# Recognizing the loops of a DUF1540 protein

The target is a bacterial protein containing a DUF1540 domain. Its site consists of loops: the N-terminal segment through Leu4, the stretch from Ala25 to Ala27, and patches around Asn49, Gly56 and Glu70. The binder is a helical miniprotein of 65 residues that meets this surface mainly with helix 3 and the preceding loop. All structures and effects on binding described here are computed estimates, and none has been measured.

Target sequence: MTQLPVISTCSVEGCSYNHDHDCHAGAITVTGDHSACGTYIHTDSPAGNDTTAQVGACHRADCVHNESLECHAESIEIGAGDDPADCLTYAASA

Starting design: LSIEEISDEFVRLARKQAKKFGVTRPVSDKEIRRQAYEVHKEEPQLSPFAKAVNTANEILLILQQ

This is the structural model for those sequences.
């Protein structure tokens, strides 16, 4: 059984999917020049389901964890960076 | 990948992933194939499992409407 990494913690409390530092989206996509969480939203209401999100895709092909647009880290962390919500686990390869 | 990779086997896998996300409402094969086609267009390089997870997520988002 193949599996994808989960969001181990998300410190972006402004995101509607964040409940007690867990991401409750089904899956997220990491994208952009600063490895942003492209699934981040801010609405007036809580969003998401009862499960912890997985990384469905990552567009940062230069990340050491990226293979064919998939993240192969054990898990990732999301927090504020250059964007409101960035992947803090991103690590550039050579 | 081609349209034939949106097979009955893929549909079954995507439905299984949607159940893991908590989707309990029935979803037609046609709707699953439509979302799978969009996922393939966006990230054609993903493995079938990753495409199934992303397809299931799109279905979850639709049903949360």
């Amino acid at each position: 059984m193949t599996q994808l990494p989960v969001i181990s913690t998300c410190s972006v409390e402004g995101c509607s999917y964040n409940h007690d530092h867990d991401c409750h989206a089904g899956a997220i996509t990491v994208t952009g020049d600063h490895s942003a969480c492209g699934t981040y939203i801010h609405t007036d209401s809580p969003a998401g389901n009862d499960t912890t999100a997985q990384v469905g895709a990552c567009h940062r092909a230069d990340c050491v964890h990226n293979e064919s647009l998939e993240c192969h880290a054990e898990s990732i962390e999301i927090g504020a960076g250059d964007d409101p919500a960035d992947c803090l686990t991103y690590a550039a390869s050579a | 990948l081609s349209i034939e990779e949106i097979s009955d086997e893929f549909v079954r896998l995507a439905r299984k992933q949607a159940k893991k996300f908590g989707v309990t409402r029935p979803v037609s094969d046609k709707e699953i194939r439509r979302q799978a086609y969009e996922v393939h267009k966006e990230e054609p390089q993903l493995s079938p499992f990753a495409k199934a997870v992303n397809t299931a997520n799109e279905i979850l988002l639709i049903l949360q409407q």

## The face of helix 3

The first trial changes binder Phe49 to Pro, Val53 to Ala and Leu60 to Ile. Phe49 lies against target Thr2, Gln3 and Leu4, Val53 against target Leu4, and Leu60 against target Asn49. The predicted verdict is detrimental, so the starting design remains the running best. The variant cannot be placed reliably. Lost nonpolar surface or a helix disturbed by proline could be responsible, but the effects cannot be separated.

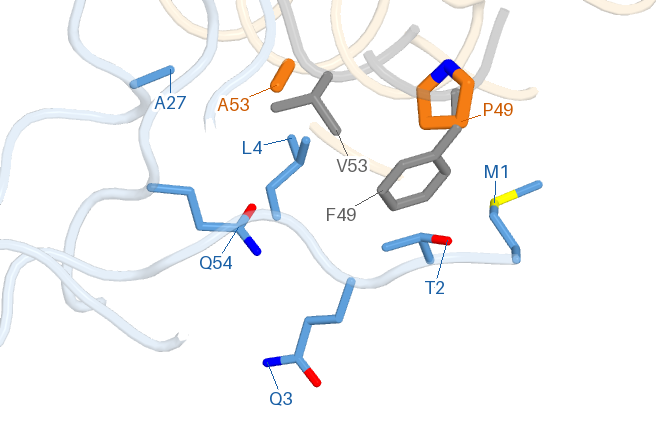
Phe49 to Pro and Val53 to Ala near target Thr2, Gln3 and Leu4, with old side chains gray, new ones orange and target residues blue. Only one of the repeated predictions is pictured each time, with dashes for its possible hydrogen bonds; only those that persist from model to model count as bonds in the text.

The next trial changes binder Ala50 to Phe and Asn54 to Ala. Ala50 sits against target Leu4 and Glu70, while Asn54 hydrogen-bonds to the backbone of target Gly56. The variant is predicted to associate far less readily than the running best and is dropped. Its position is again uncertain. The ring may crowd the interface, and alanine cannot supply the side-chain hydrogen bond.

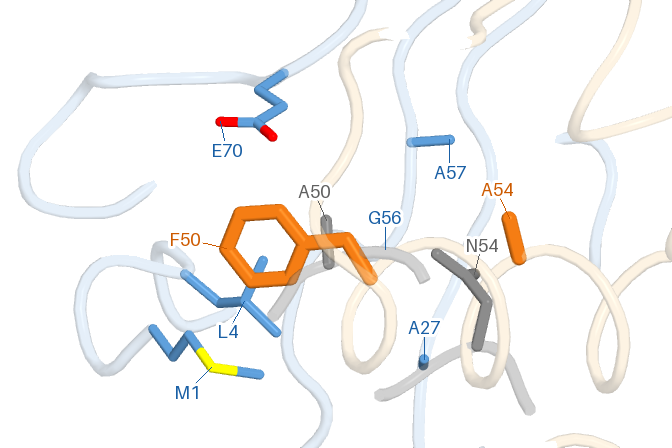
Ala50 to Phe and Asn54 to Ala near target Leu4, Gly56 and Glu70.

## The flanks of the interface

Binder Lys20 to Tyr, in helix 1, comes together with Glu43 to Tyr, in the loop. Lys20 grazes target Thr51, and Glu43 touches target Ala57 and Leu69 and hydrogen-bonds to His59. Against the running best, the pair is predicted to make a better binder, and both are kept. Tyr20 rests on Thr51, while Tyr43 retains the glutamate's contacts and also lies against His59. Broader ring surfaces plausibly outweigh the loosening of binder Leu46 from target Ala57 and binder Asn57 from target Gly26, though neither tyrosine can be credited alone.

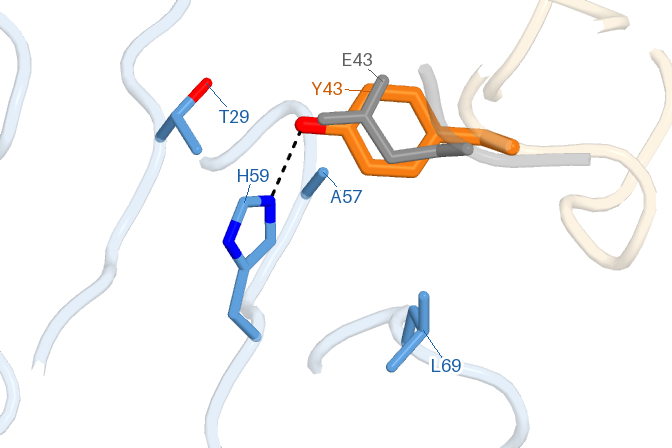
Glu43 to Tyr beside target Ala57, His59 and Leu69.

Binder Leu61, late in helix 3 and only brushing target Tyr17, changes to Arg. The computed verdict is beneficial, and the arginine is carried forward. It hydrogen-bonds to target Tyr17 and to the backbone of Ala25 and Ala27. Loops often leave carbonyl oxygens exposed, and a long side chain with several donors probably suits them better than leucine does.

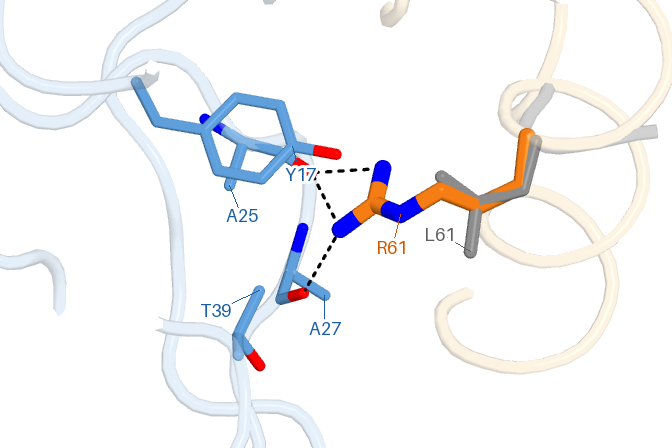
Leu61 to Arg among target Tyr17, Ala25 and Ala27.

## Helix 3 and the target's N-terminus

Binder Phe49, against target Thr2, Gln3 and Leu4, changes to Ile. The variant is expected to associate about as readily as the running best, which stays as it is. Ile49 reaches only Thr2, suggesting that the ring's wider coverage contributes little.

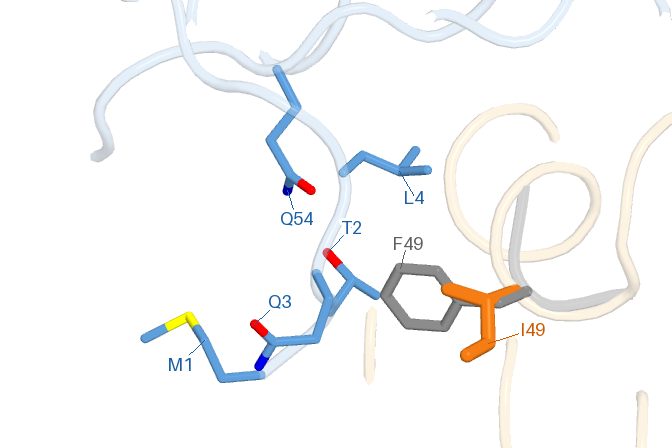
Phe49 to Ile beside target Thr2, Gln3 and Leu4.

Binder Leu63, near the end of helix 3 and without lasting target contact, changes to Ala. The replacement is predicted to leave a better binder than the running best and is retained. Alanine makes no lasting contact either, so the interface does not explain the gain.

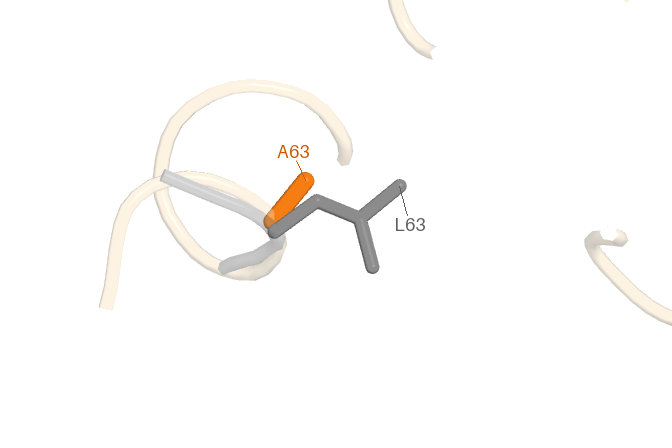
Leu63 to Ala, with no target residue close enough to be drawn.

Binder Val53, resting on target Leu4, changes to Ile. The modelled effect is inconsequential, and valine stays. Isoleucine meets the same leucine, and its extra carbon finds no new partner.

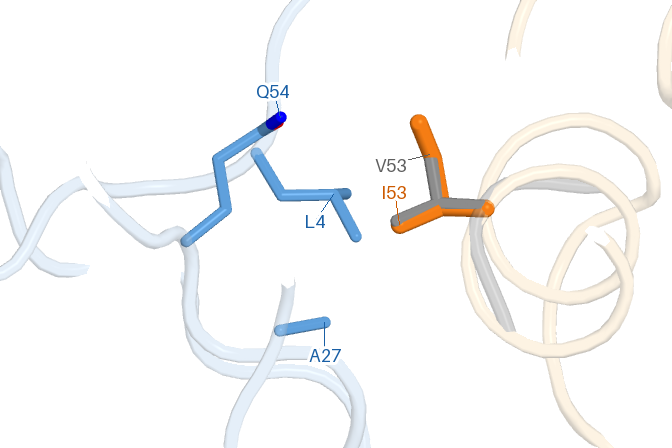
Val53 to Ile beside target Leu4.

## The binder's loop and helix 1

Binder Leu46, in the loop against target Leu69 and Glu70, changes to Tyr. The variant is predicted to associate far less readily than the running best and is set aside. Tyr46 actually gains contacts, touching target Gly56, Ala57, Leu69 and Glu70 and hydrogen-bonding to the backbone of the first three. Binder Tyr43, however, no longer lies against target His59 and Leu69. The two rings may compete for one patch, so that new contacts cost established ones.

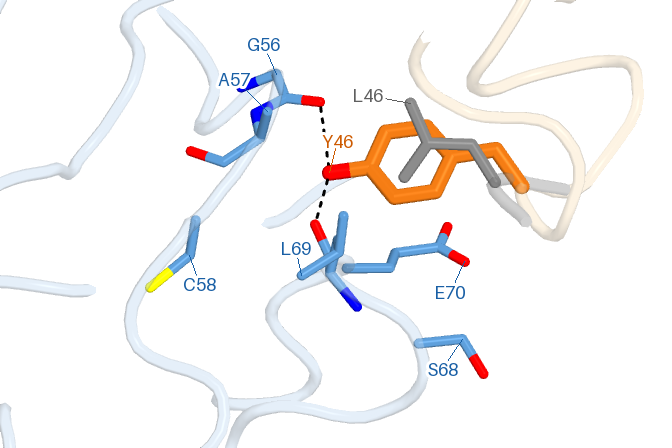
Leu46 to Tyr among target Gly56, Ala57, Leu69 and Glu70.

Binder Phe21 in helix 1 changes to Trp. Its ring covers target Gly26, and its backbone hydrogen-bonds to target Asn49. The replacement is predicted to leave a poorer binder than the running best, so phenylalanine remains. Tryptophan keeps both interactions, and the contacts do not account for the loss. The larger ring may simply fit less comfortably.

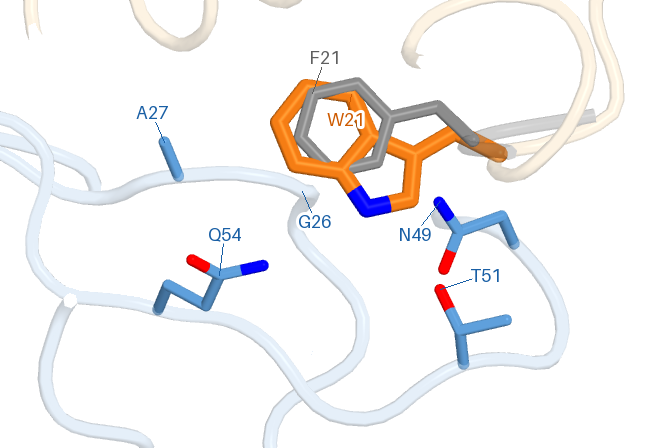
Phe21 to Trp near target Gly26 and Asn49.

One trial combines binder Glu42 to Gln, Gln45 to Leu and Phe49 to Ile. Glu42, in helix 2, has no persistent target contact. Gln45, in the loop, touches target Ser68 and Leu69, and Phe49 still covers target Thr2 to Leu4. The computed verdict is beneficial, and all three are adopted. Yet the contacts thin out: Gln42 makes none that persists, Leu45 only skims Ser68, Ile49 only skims Thr2, and binder Leu46 leaves target Leu69. Since Ile49 alone made little difference earlier, the other replacements probably matter, alone or in combination. Removing a negative charge could help against this acidic target.

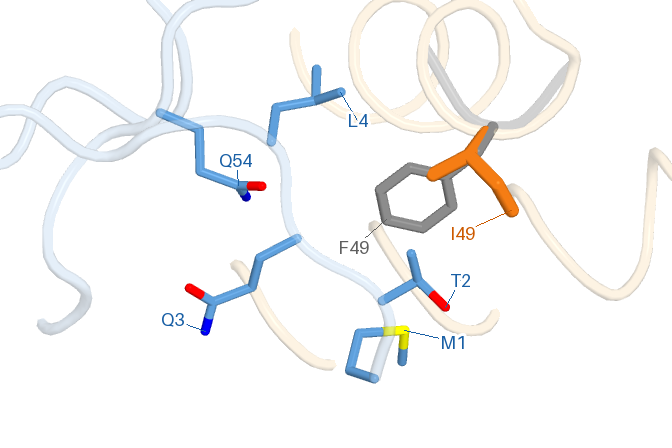
Phe49 to Ile near the target's N-terminal residues, Met1 to Leu4.

Binder Ala14, in helix 1 and out of regular contact with the target, changes to Val. The variant is expected to associate about as readily as the running best and is not kept. Valine also stays clear of the target, which fits the lack of effect.

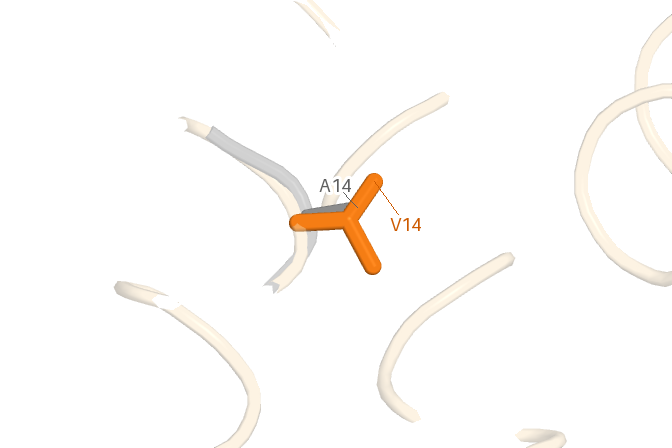
Ala14 to Val, with no target residue near enough to be drawn.

## Along the length of helix 3

Binder Leu60, now in light contact with target Ala25, Gly26 and Asn49, changes to Ala. Against the running best, this is predicted to leave a far poorer binder, and leucine stays. Alanine loses those contacts, but the penalty is large for such slight touches. Leucine may also support the binder's own fold or shelter nearby hydrogen bonds from water.

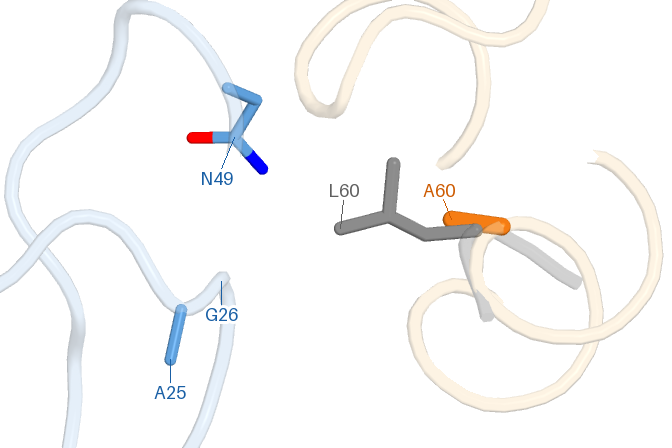
Leu60 to Ala opposite target Ala25, Gly26 and Asn49.

Binder Asn57, which rests on target Ala27 and hydrogen-bonds to its backbone, changes to Tyr. The modelled effect is strongly detrimental, and the replacement is discarded. No dependable arrangement of the complex emerges. A short amide can reach the target's main chain at close range, where a ring probably has too little room.

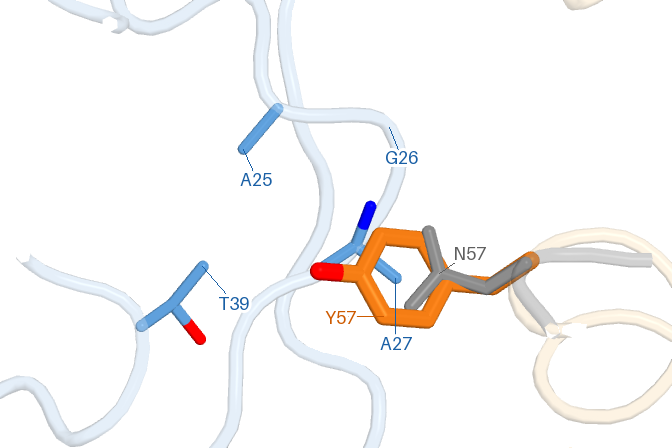
Asn57 to Tyr, laid onto the earlier design's pose, near target Gly26 and Ala27.

Binder Ala50, against target Leu4 and Glu70, changes to Ile. The variant is predicted to associate far less readily than the running best, so alanine remains. Its placement is uncertain, as it was in the trial that included Phe50. Both results suggest a tight space with room for little more than a methyl group.

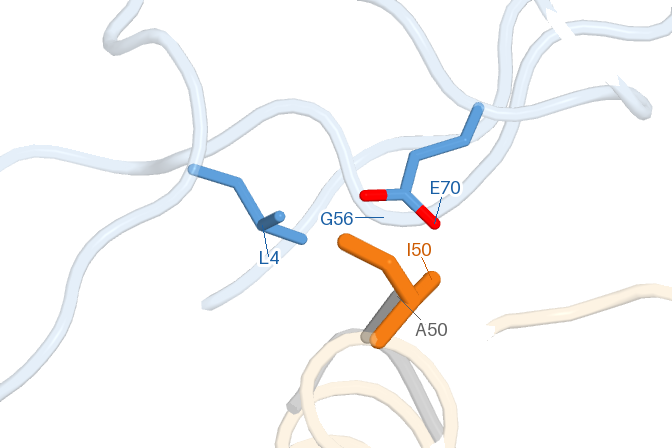
Ala50 to Ile, laid onto the earlier design's pose, near target Leu4, Gly56 and Glu70.

Binder Val53 to Ile returns, with valine still resting on target Leu4. This time it is predicted to leave a better binder than the running best, and it is kept. Ile53 contacts Leu4 as before, and binder Ile49 now settles against target Gln3. The running best has changed at positions 42, 45 and 49 since the earlier attempt, and the extra carbon may fill space freed by the loss of Phe49.

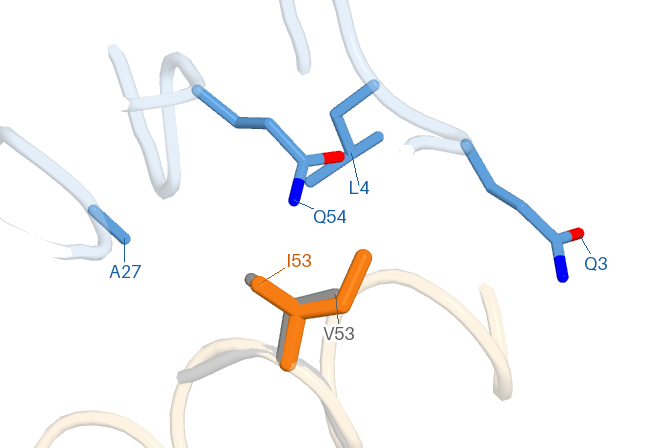
Val53 to Ile near target Gln3 and Leu4.

## Beside target Glu70 and Met1

Binder Leu46, whose remaining partner is target Glu70, changes to Gly. The computed verdict is strongly detrimental, and leucine is retained. Glycine scarcely reaches Glu70, and binder Ile49 loses target Gln3. Together with the tyrosine result, this suggests that the loop needs a medium-sized side chain to hold its shape without crowding its neighbors.

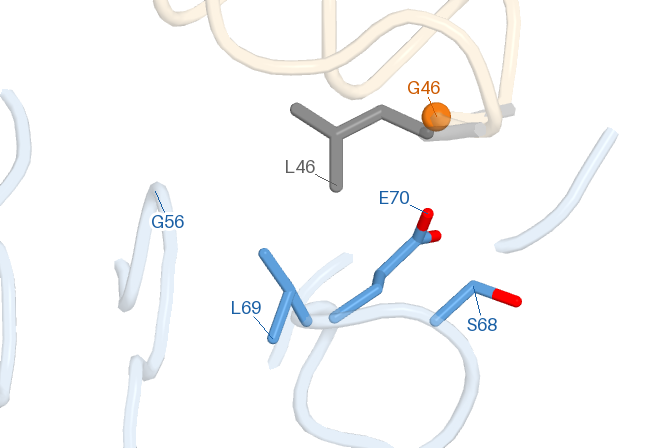
Leu46 to Gly beside target Leu69 and Glu70.

Binder Gln17 in helix 1, at the fringe of target Met1 and Gln3, changes to Glu. The variant is expected to associate about as readily as the running best and is not adopted. Glutamate loses those faint contacts, which apparently count for little.

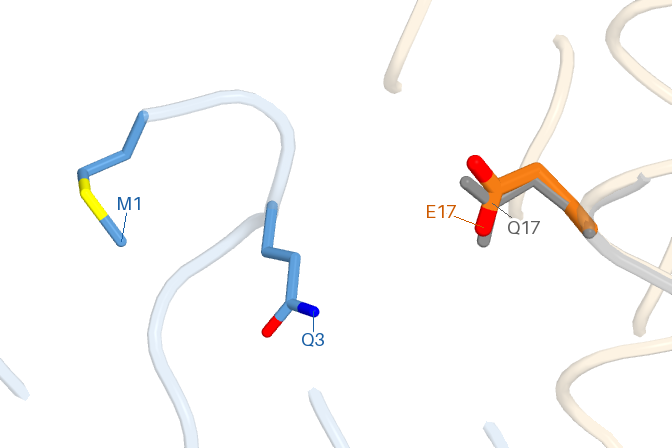
Gln17 to Glu near target Met1 and Gln3.

## What the target wants

The overall best design carries Tyr20, Gln42, Tyr43, Leu45, Ile49, Ile53, Arg61 and Ala63. It is predicted to bind far better than the starting design, with a confidently modelled interface.

Final design: LSIEEISDEFVRLARKQAKYFGVTRPVSDKEIRRQAYEVHKQYPLLSPIAKAINTANEILRIAQQ

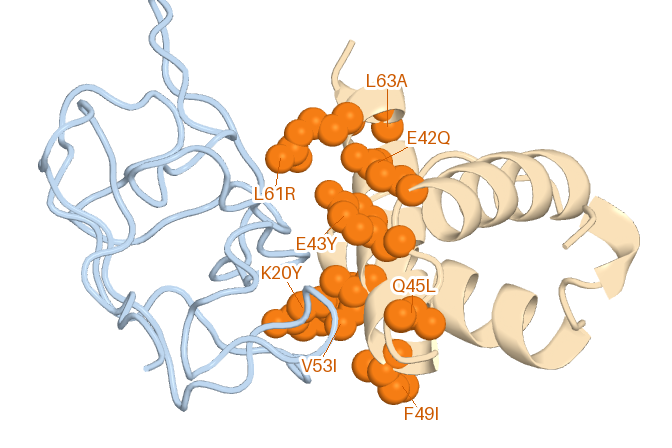
The whole final complex, with the target pale blue, the binder pale orange and side chains that differ from the start shown as orange spheres.

The predictions favor a binder that hydrogen-bonds to the backbone of the target's loops. Binder Ser47 addresses target Glu70, Asn54 addresses Gly56, Asn57 addresses Ala27, and Arg61 reaches both Ala25 and Ala27. Of these, positions 57 and 61 are tested singly, and they favor a compact amide and a long donor, respectively.

Around these bonds, the predictions favor nonpolar side chains of the appropriate size. Binder Ala50 and Ile53 meet target Leu4, with Ile49 alongside on target Gln3, and leucine is preferred at binder positions 46 and 60. Rings suit the flanks: binder Tyr20 on target Met1, Thr2 and Thr51, Phe21 on target Gly26, and Tyr43 on target Ala57, His59 and Leu69.

The changes to avoid, by the same predictions, are added bulk at binder positions 21, 46, 50 and 57, and trimming the leucine at 46 or 60.